User: The target is a putative bacterial pterin-4-alpha-carbinolamine dehydratase.

Target sequence: MPETLNPQQFNDLDNWDVDEKGQKISRSFKFKDFKEAWAFMSKCADYAEKMDHHPEWSNVYNKVEVTLTTHDAGGLTQKDLHLAQAMNSFSG

Starting minibinder: MERERESERERERERERERMRRRIRMRMRMFRRMLRNLINELKNGGGDFSVEDVMEMVKNIAKENGPFARLLYDYFLSLLKSYLS

Structure prediction before any mutation:
Amino acid sequence: MPETLNPQQFNDLDNWDVDEKGQKISRSFKFKDFKEAWAFMSKCADYAEKMDHHPEWSNVYNKVEVTLTTHDAGGLTQKDLHLAQAMNSFSG
Amino acid sequence: MERERESERERERERERERMRRRIRMRMRMFRRMLRNLINELKNGGGDFSVEDVMEMVKNIAKENGPFARLLYDYFLSLLKSYLS
Repeated sequence: MPETLNPQQFNDLDNWDVDEKGQKISRSFKFKDFKEAWAFMSKCADYAEKMDHHPEWSNVYNKVEVTLTTHDAGGLTQKDLHLAQAMNSFSG
Repeated sequence: MERERESERERERERERERMRRRIRMRMRMFRRMLRNLINELKNGGGDFSVEDVMEMVKNIAKENGPFARLLYDYFLSLLKSYLS
């Protein structure tokens, strides 16, 4: 069983919101256009596939909505933190 | 002993191929959804982009995705055809 993280372990994670129960983090990304959103999601998908941990997300044109959680653990894990950090890196 | 080891390596390769197939299917679902949503934006007049802009974007994206290029482009054309009808 992967070990869950408490919300304070996400304090240094820029631009992500932790839900009231401390079980999910979410962020909205906005890009210049569809091409930039596509490139972002492709990079995220590559990273997610390598770590075998996938986001709950949607896209409309230049916007990407992301929610991260670890269903098997019933909350947030190190995988959620690492994926969020990677997404921040890919967005900038 | 050698046959057992070779059998285990072959089973691991099969598992790896299945994982790869799953990843490909997931990536294709993601791309198809993105293209569907893009066409819906064109229909609704919600973006400041033209059909020509979208055609160029999708051609470039398909080119970068090599083995999926035909499938992505064919899917996009089917959506665009539906939009124009």

Model: All structures and outcomes here come from computer predictions, with no experimental confirmation.

User: How does the binder mutant R27Y with L38A rank against the starting baseline?

Model: Far below it in predicted binding. In the baseline's first helix, R27 forms salt bridges with target D46 and E49, while L38 rests against target F34 and Y61. The mutant has no reliable pose, and either mutation could be responsible.

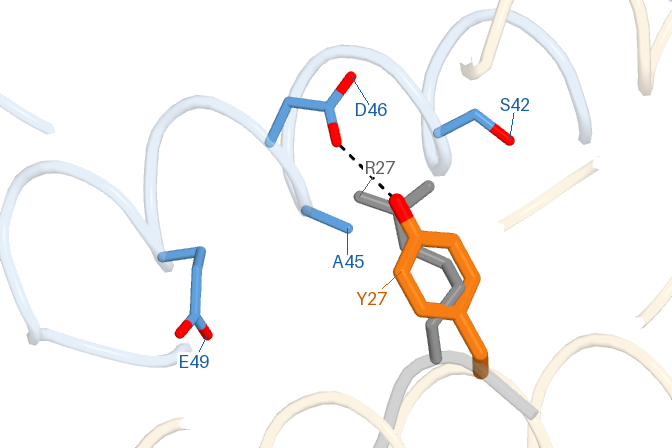
R27Y near target S42, A45, D46 and E49, with the old side chain gray, the new orange and target residues blue. Dashes in these pictures mark polar contacts in a single prediction; the description keeps to bonds found in a majority of the models.

User: Will R27Y with F31L engage the target more strongly?

Model: No, less strongly, the prediction says. Y27 trades the salt bridges for a hydrogen bond to target D46 and packing against W38 and S42. L31 keeps the phenylalanine's contact with target W38, but binder L35 loses target F34.

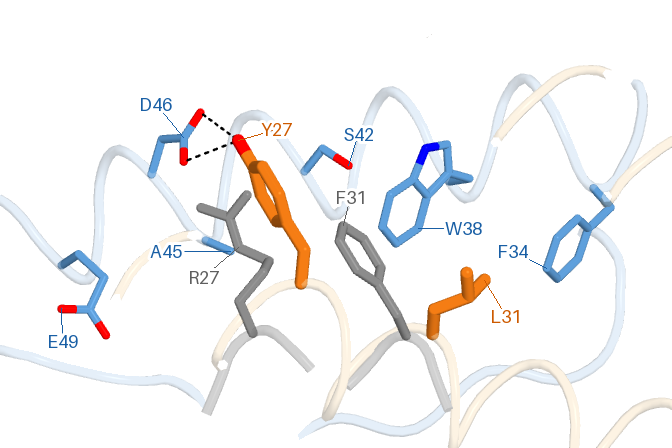
R27Y and F31L near target F34, W38, S42 and D46.

User: What would you expect from R27Y with M57N?

Model: Probably stronger binding, making this the new baseline. Y27 sits as in the previous mutant. In helix 2, M57 only leaned on target F34, whereas N57 hydrogen-bonds to target Y61 and the backbone of F34 and K35. An amide plausibly suits those polar groups better than methionine.

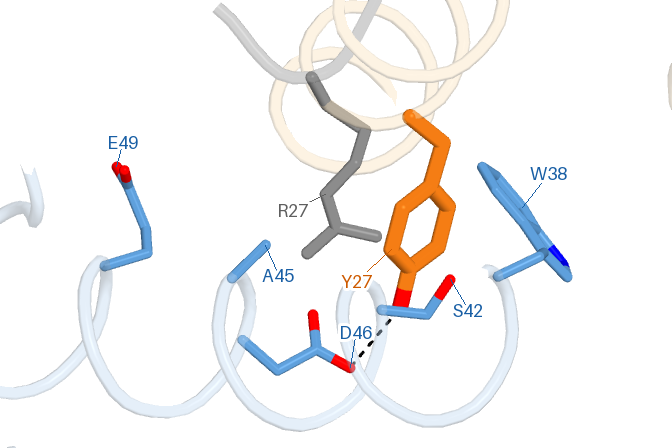
R27Y near target W38, S42, D46 and E49.

User: Where does M34Q with D53N rank?

Model: Far below the baseline, with no dependable predicted pose. Binder M34, in helix 1, nestles among target F34, W38, M41 and N59, while D53 only grazes target Y61. A polar glutamine in that largely oily site is the likelier problem.

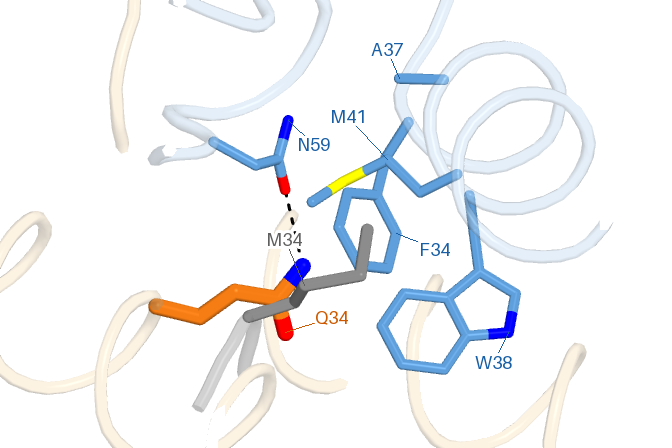
M34Q near target F34, W38, M41 and N59.

User: Will V54L with M55R bind more strongly?

Model: No, predicted binding is much weaker. Neither helix 2 residue had a stable target contact. L54 now reaches target F34, but binder M30 loses target S42 and binder L38 loses target Y61, so the extra bulk may disturb neighboring packing.

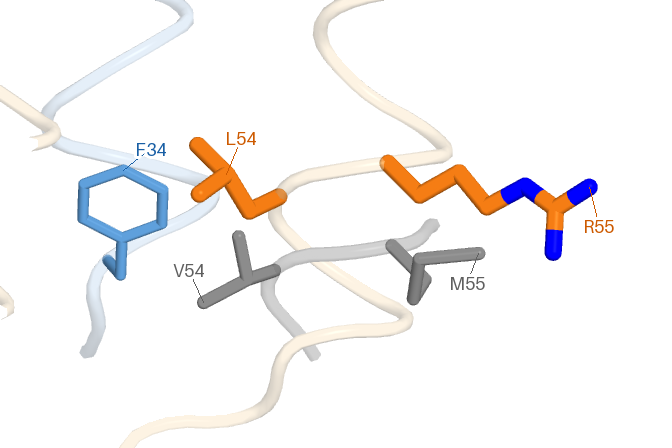
V54L and M55R near target F34, with the old binder laid onto the new pose.

User: What might L38A with F49Y do?

Model: Probably weaken binding greatly, and no credible pose emerges. Binder L38 and the loop residue F49 both lay against target Y61, so this alters two of that ring's partners at once.

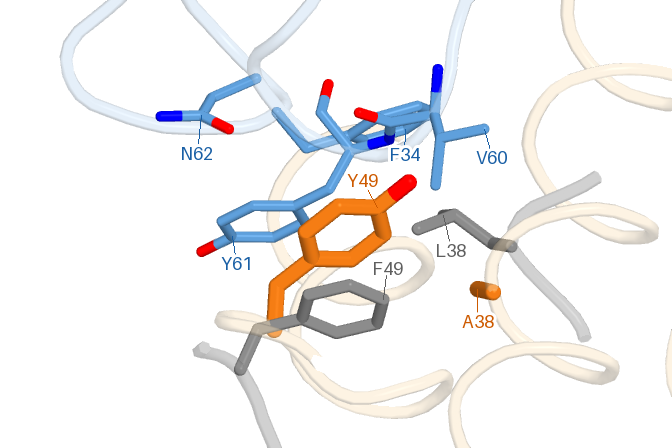
F49Y and L38A near target F34, V60 and Y61, laid onto the baseline's pose.

User: How does F31L with F49Y and G66P compare?

Model: It ranks higher in predicted binding and becomes the baseline. L31 retains target F34 and W38, Y49 keeps target Y61 but leaves V60, and loop position 66 stays off the target. Binder N65 and F68 gain target W38 as M30 loses it. Proline may stiffen the loop, but no single mutation can be credited.

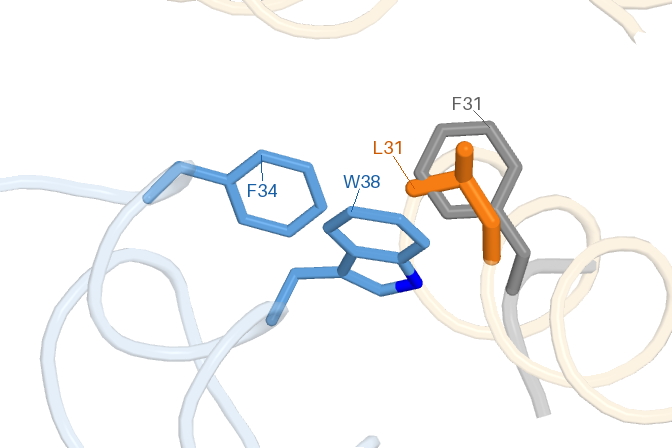
F31L near target F34 and W38.

User: Will L31M with L35M strengthen binding?

Model: No, it is predicted to be far weaker, without a trustworthy pose. Both helix 1 leucines touched target F34, and L31 also met W38. Methionine is hydrophobic too, so shape or flexibility may matter here.

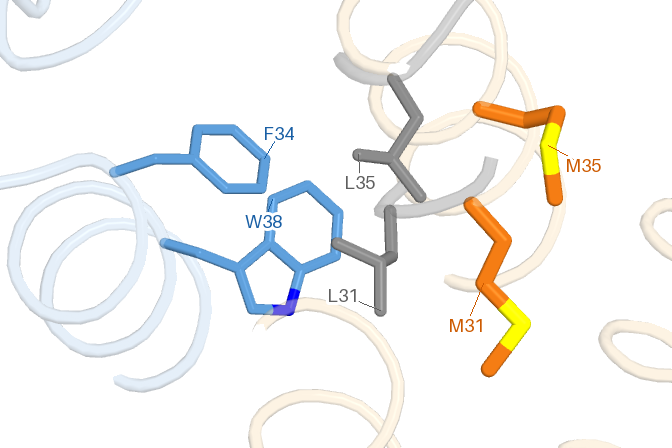
L31M and L35M near target F34 and W38.

User: What do you expect of R23A with I61V?

Model: Probably much weaker binding, and the pose is uncertain. Alanine removes helix 1's salt bridge to target D46. Valine shortens a helix 2 side chain that fitted against target F34, K35 and W38. Either loss could matter.

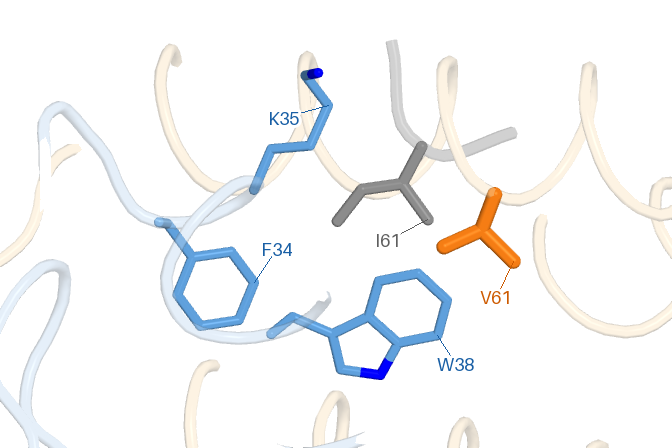
I61V near target F34, K35 and W38, laid onto the baseline's pose.

User: Where does M34I with E64S fall?

Model: Far below the baseline, with no convincing predicted pose. Branched isoleucine may fit poorly where binder M34 reached between target F34, W38 and M41. Serine also gives up helix 2's salt bridge from E64 to target K35.

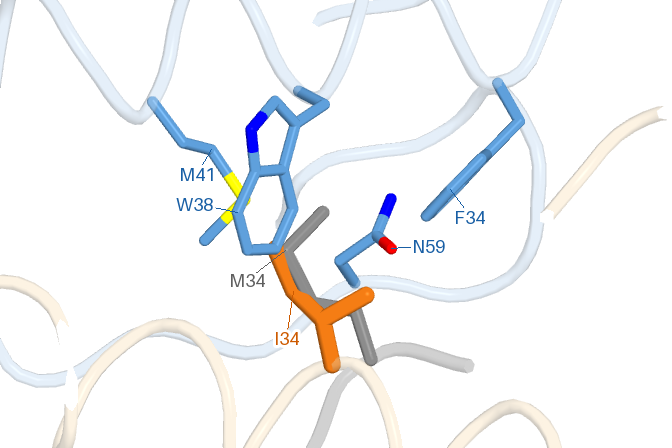
M34I near target F34, W38, M41 and N59.

User: Will D53E with N60S engage more strongly?

Model: Yes, by prediction, and both carry forward. In helix 2, S60 adds a hydrogen bond to target K35, which N60 merely touched, while E53 only brushes target Y61. Binder M30 regains target W38 and A45, and N37 bonds to the target's N59 backbone, though N57 loses its bond to Y61. The small hydroxyl may suit the lysine, but its contribution is not isolated.

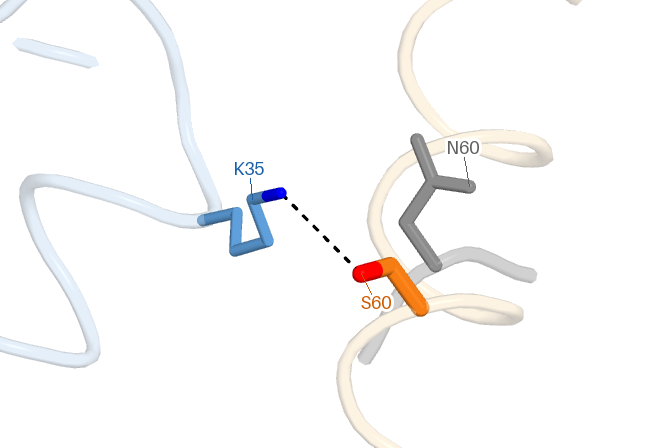
N60S near target K35.

User: What should L38A with N65Y do?

Model: Probably little to binding, so the baseline stays. A38 still touches target F34 and Y61, and loop residue Y65 settles against target W38, which asparagine only skimmed. Alanine is evidently tolerable in this setting, perhaps with the tyrosine compensating.

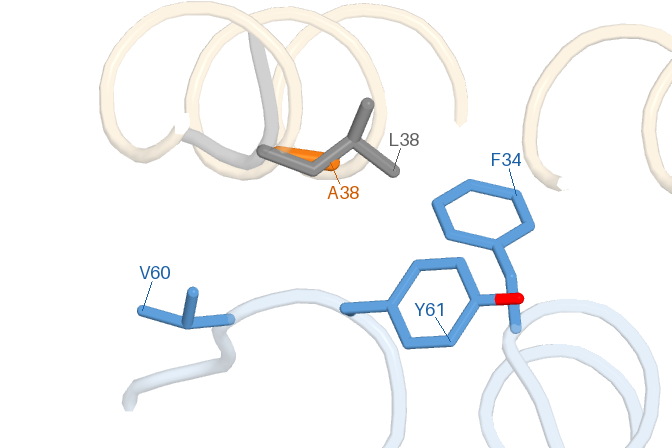
L38A near target F34, V60 and Y61.

User: How does V54L with L84Y rank?

Model: Far lower in predicted binding. Binder V54 now touches target Y61 in the baseline, but L54 loses that contact, and position 84 in helix 3 stays off the target. The pose shifts, separating binder N37 from target N59 and binder E41 from target V60.

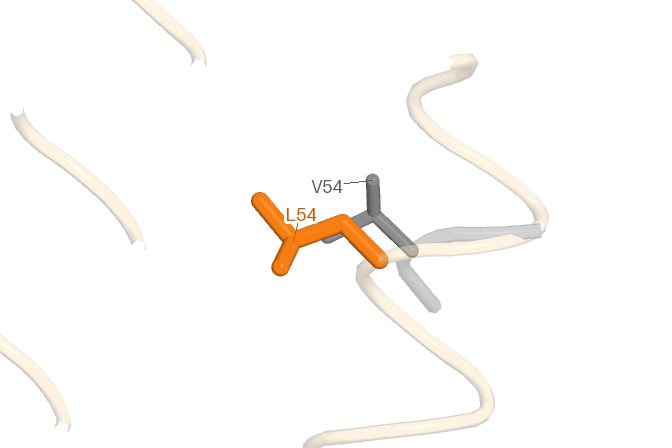
V54L, with the old binder laid onto the new pose and no target residue close enough to draw.

User: Will M30I with V54L bind more tightly?

Model: No, far less tightly, and no predicted pose is reliable. In helix 1, M30 spanned target W38, M41 and A45, which isoleucine may struggle to do. However, V54L has already featured in other poor mutants.

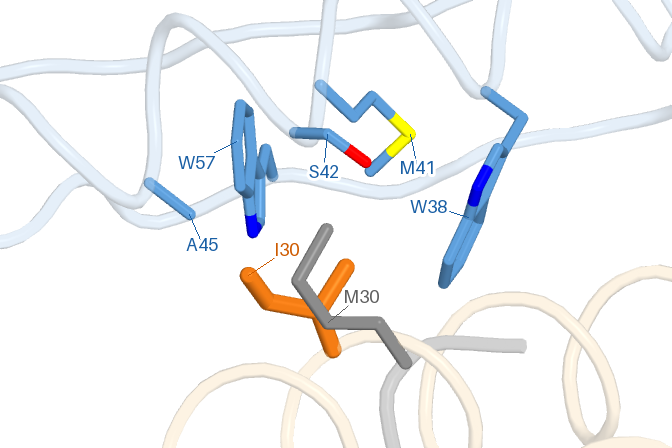
M30I near target W38, M41, A45 and W57.

User: What would R5L with M30I do?

Model: Probably leave binding unchanged, so neither is kept. Position 5, early in helix 1, stays away from the target. I30 keeps target W38 and M41 while losing A45. That tolerance points toward V54L as the previous mutant's problem.

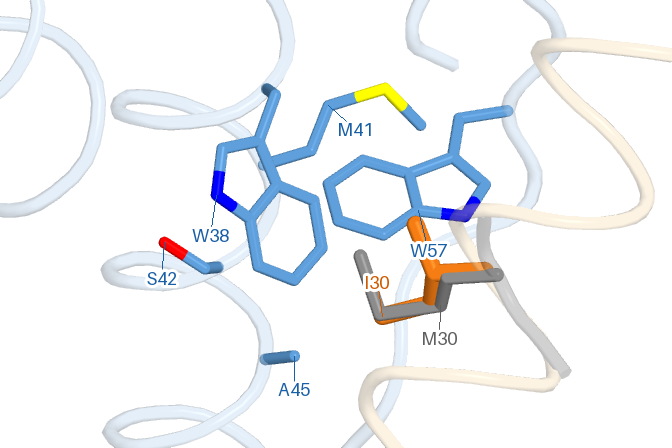
M30I near target W38, M41, A45 and W57.

User: Where does G46E with L71P rank?

Model: Level with the baseline in predicted binding, and neither carries forward. Neither the binder's loop position 46 nor position 71 in helix 3 steadily contacts the target, before or after. Proline often disrupts helices, but no cost shows here.

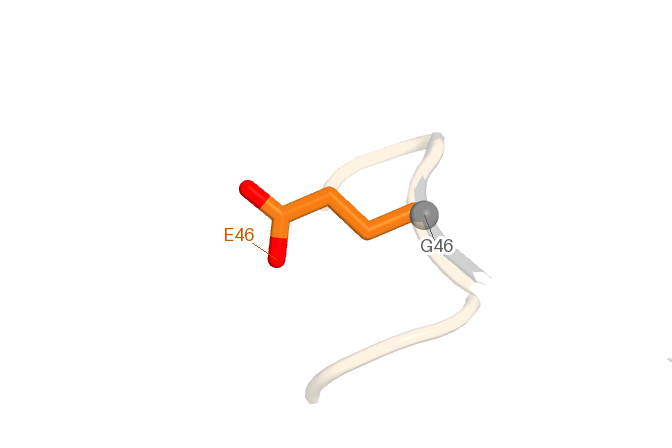
G46E, with no target residue close enough to draw.

User: Will V54L with L71P engage more strongly?

Model: No, less strongly, according to the prediction. P71 remains off the target. L54 keeps target Y61 and adds F34, yet binder N37 and E41 again lose target N59 and V60. Since L71P was just tolerated, leucine at 54 seems to unsettle the surrounding fit.

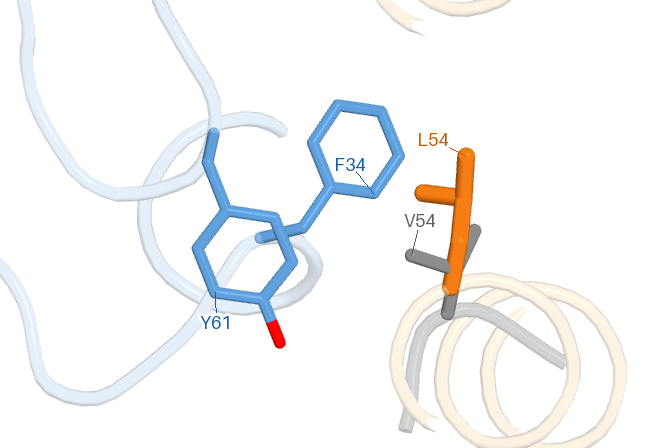
V54L near target F34 and Y61.

User: What would you expect from L35N with E41F?

Model: Probably far weaker binding, with no dependable pose. Both lie in helix 1. Asparagine puts a polar group where leucine met target F34, and phenylalanine puts a bulky ring where glutamate lay against target V60. Their effects cannot be separated.

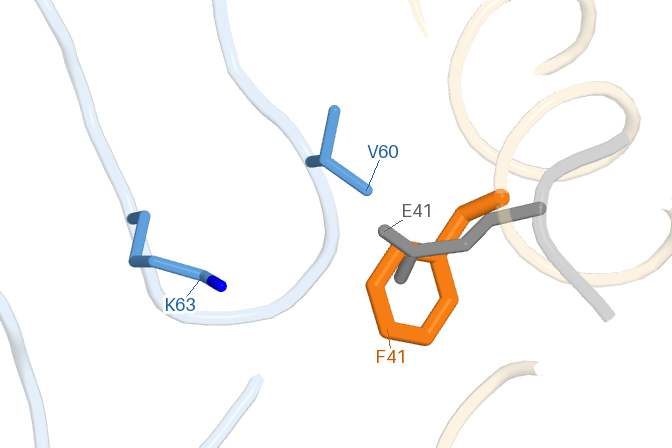
E41F near target V60 and K63, laid onto the baseline's pose.

User: How does Y27F with N37T compare?

Model: It falls far below the baseline in predicted binding, and its pose is unresolved. Phenylalanine lacks the hydroxyl that can bond to target D46, and threonine may be too short to reach the target's N59 backbone as N37 did. Both hydrogen bonds may therefore be lost.

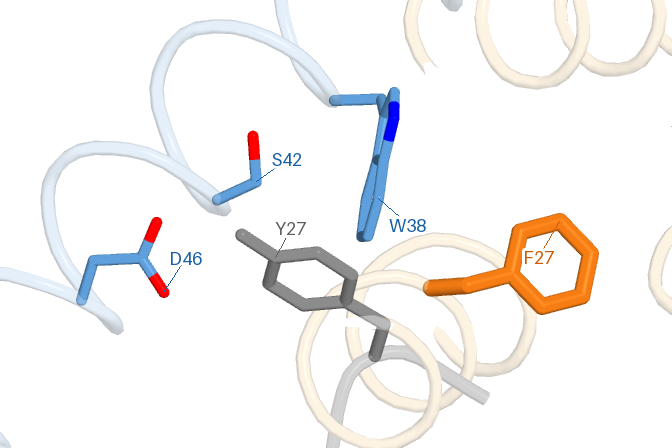
Y27F near target W38, S42 and D46, laid onto the baseline's pose.

User: Which design is best overall?

Model: The one carrying R27Y, F31L, F49Y, D53E, M57N, N60S and G66P. It is predicted to bind far better than the start, with a confidently modelled interface.

Final sequence: MERERESERERERERERERMRRRIRMYMRMLRRMLRNLINELKNGGGDYSVEEVMENVKSIAKENPPFARLLYDYFLSLLKSYLS

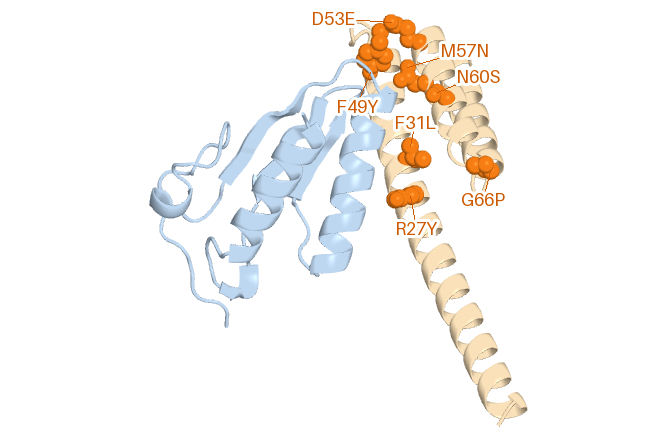
The final complex, with the target pale blue, the binder pale orange and side chains that differ from the start as orange spheres.

User: What does this target want from a binder?

Model: The predictions favor hydrophobic cover over target F34, W38 and M41, supplied by binder M30, L31, M34, L35 and I61, with L38, Y49 and V54 against target Y61. Around that core they favor polar partners: binder R23 and Y27 for target D46, N57 for the target's F34 and K35 backbone, S60 for target K35, and N37 for the target's N59 backbone.

They most consistently disfavor leucine at binder position 54. Mutants that replace M34, alter L35 or remove those polar partners also fare poorly, while isoleucine at 30 can be tolerated and alanine at 38 depends on context. Every mutation comes with at least one other, so these individual preferences remain inferences.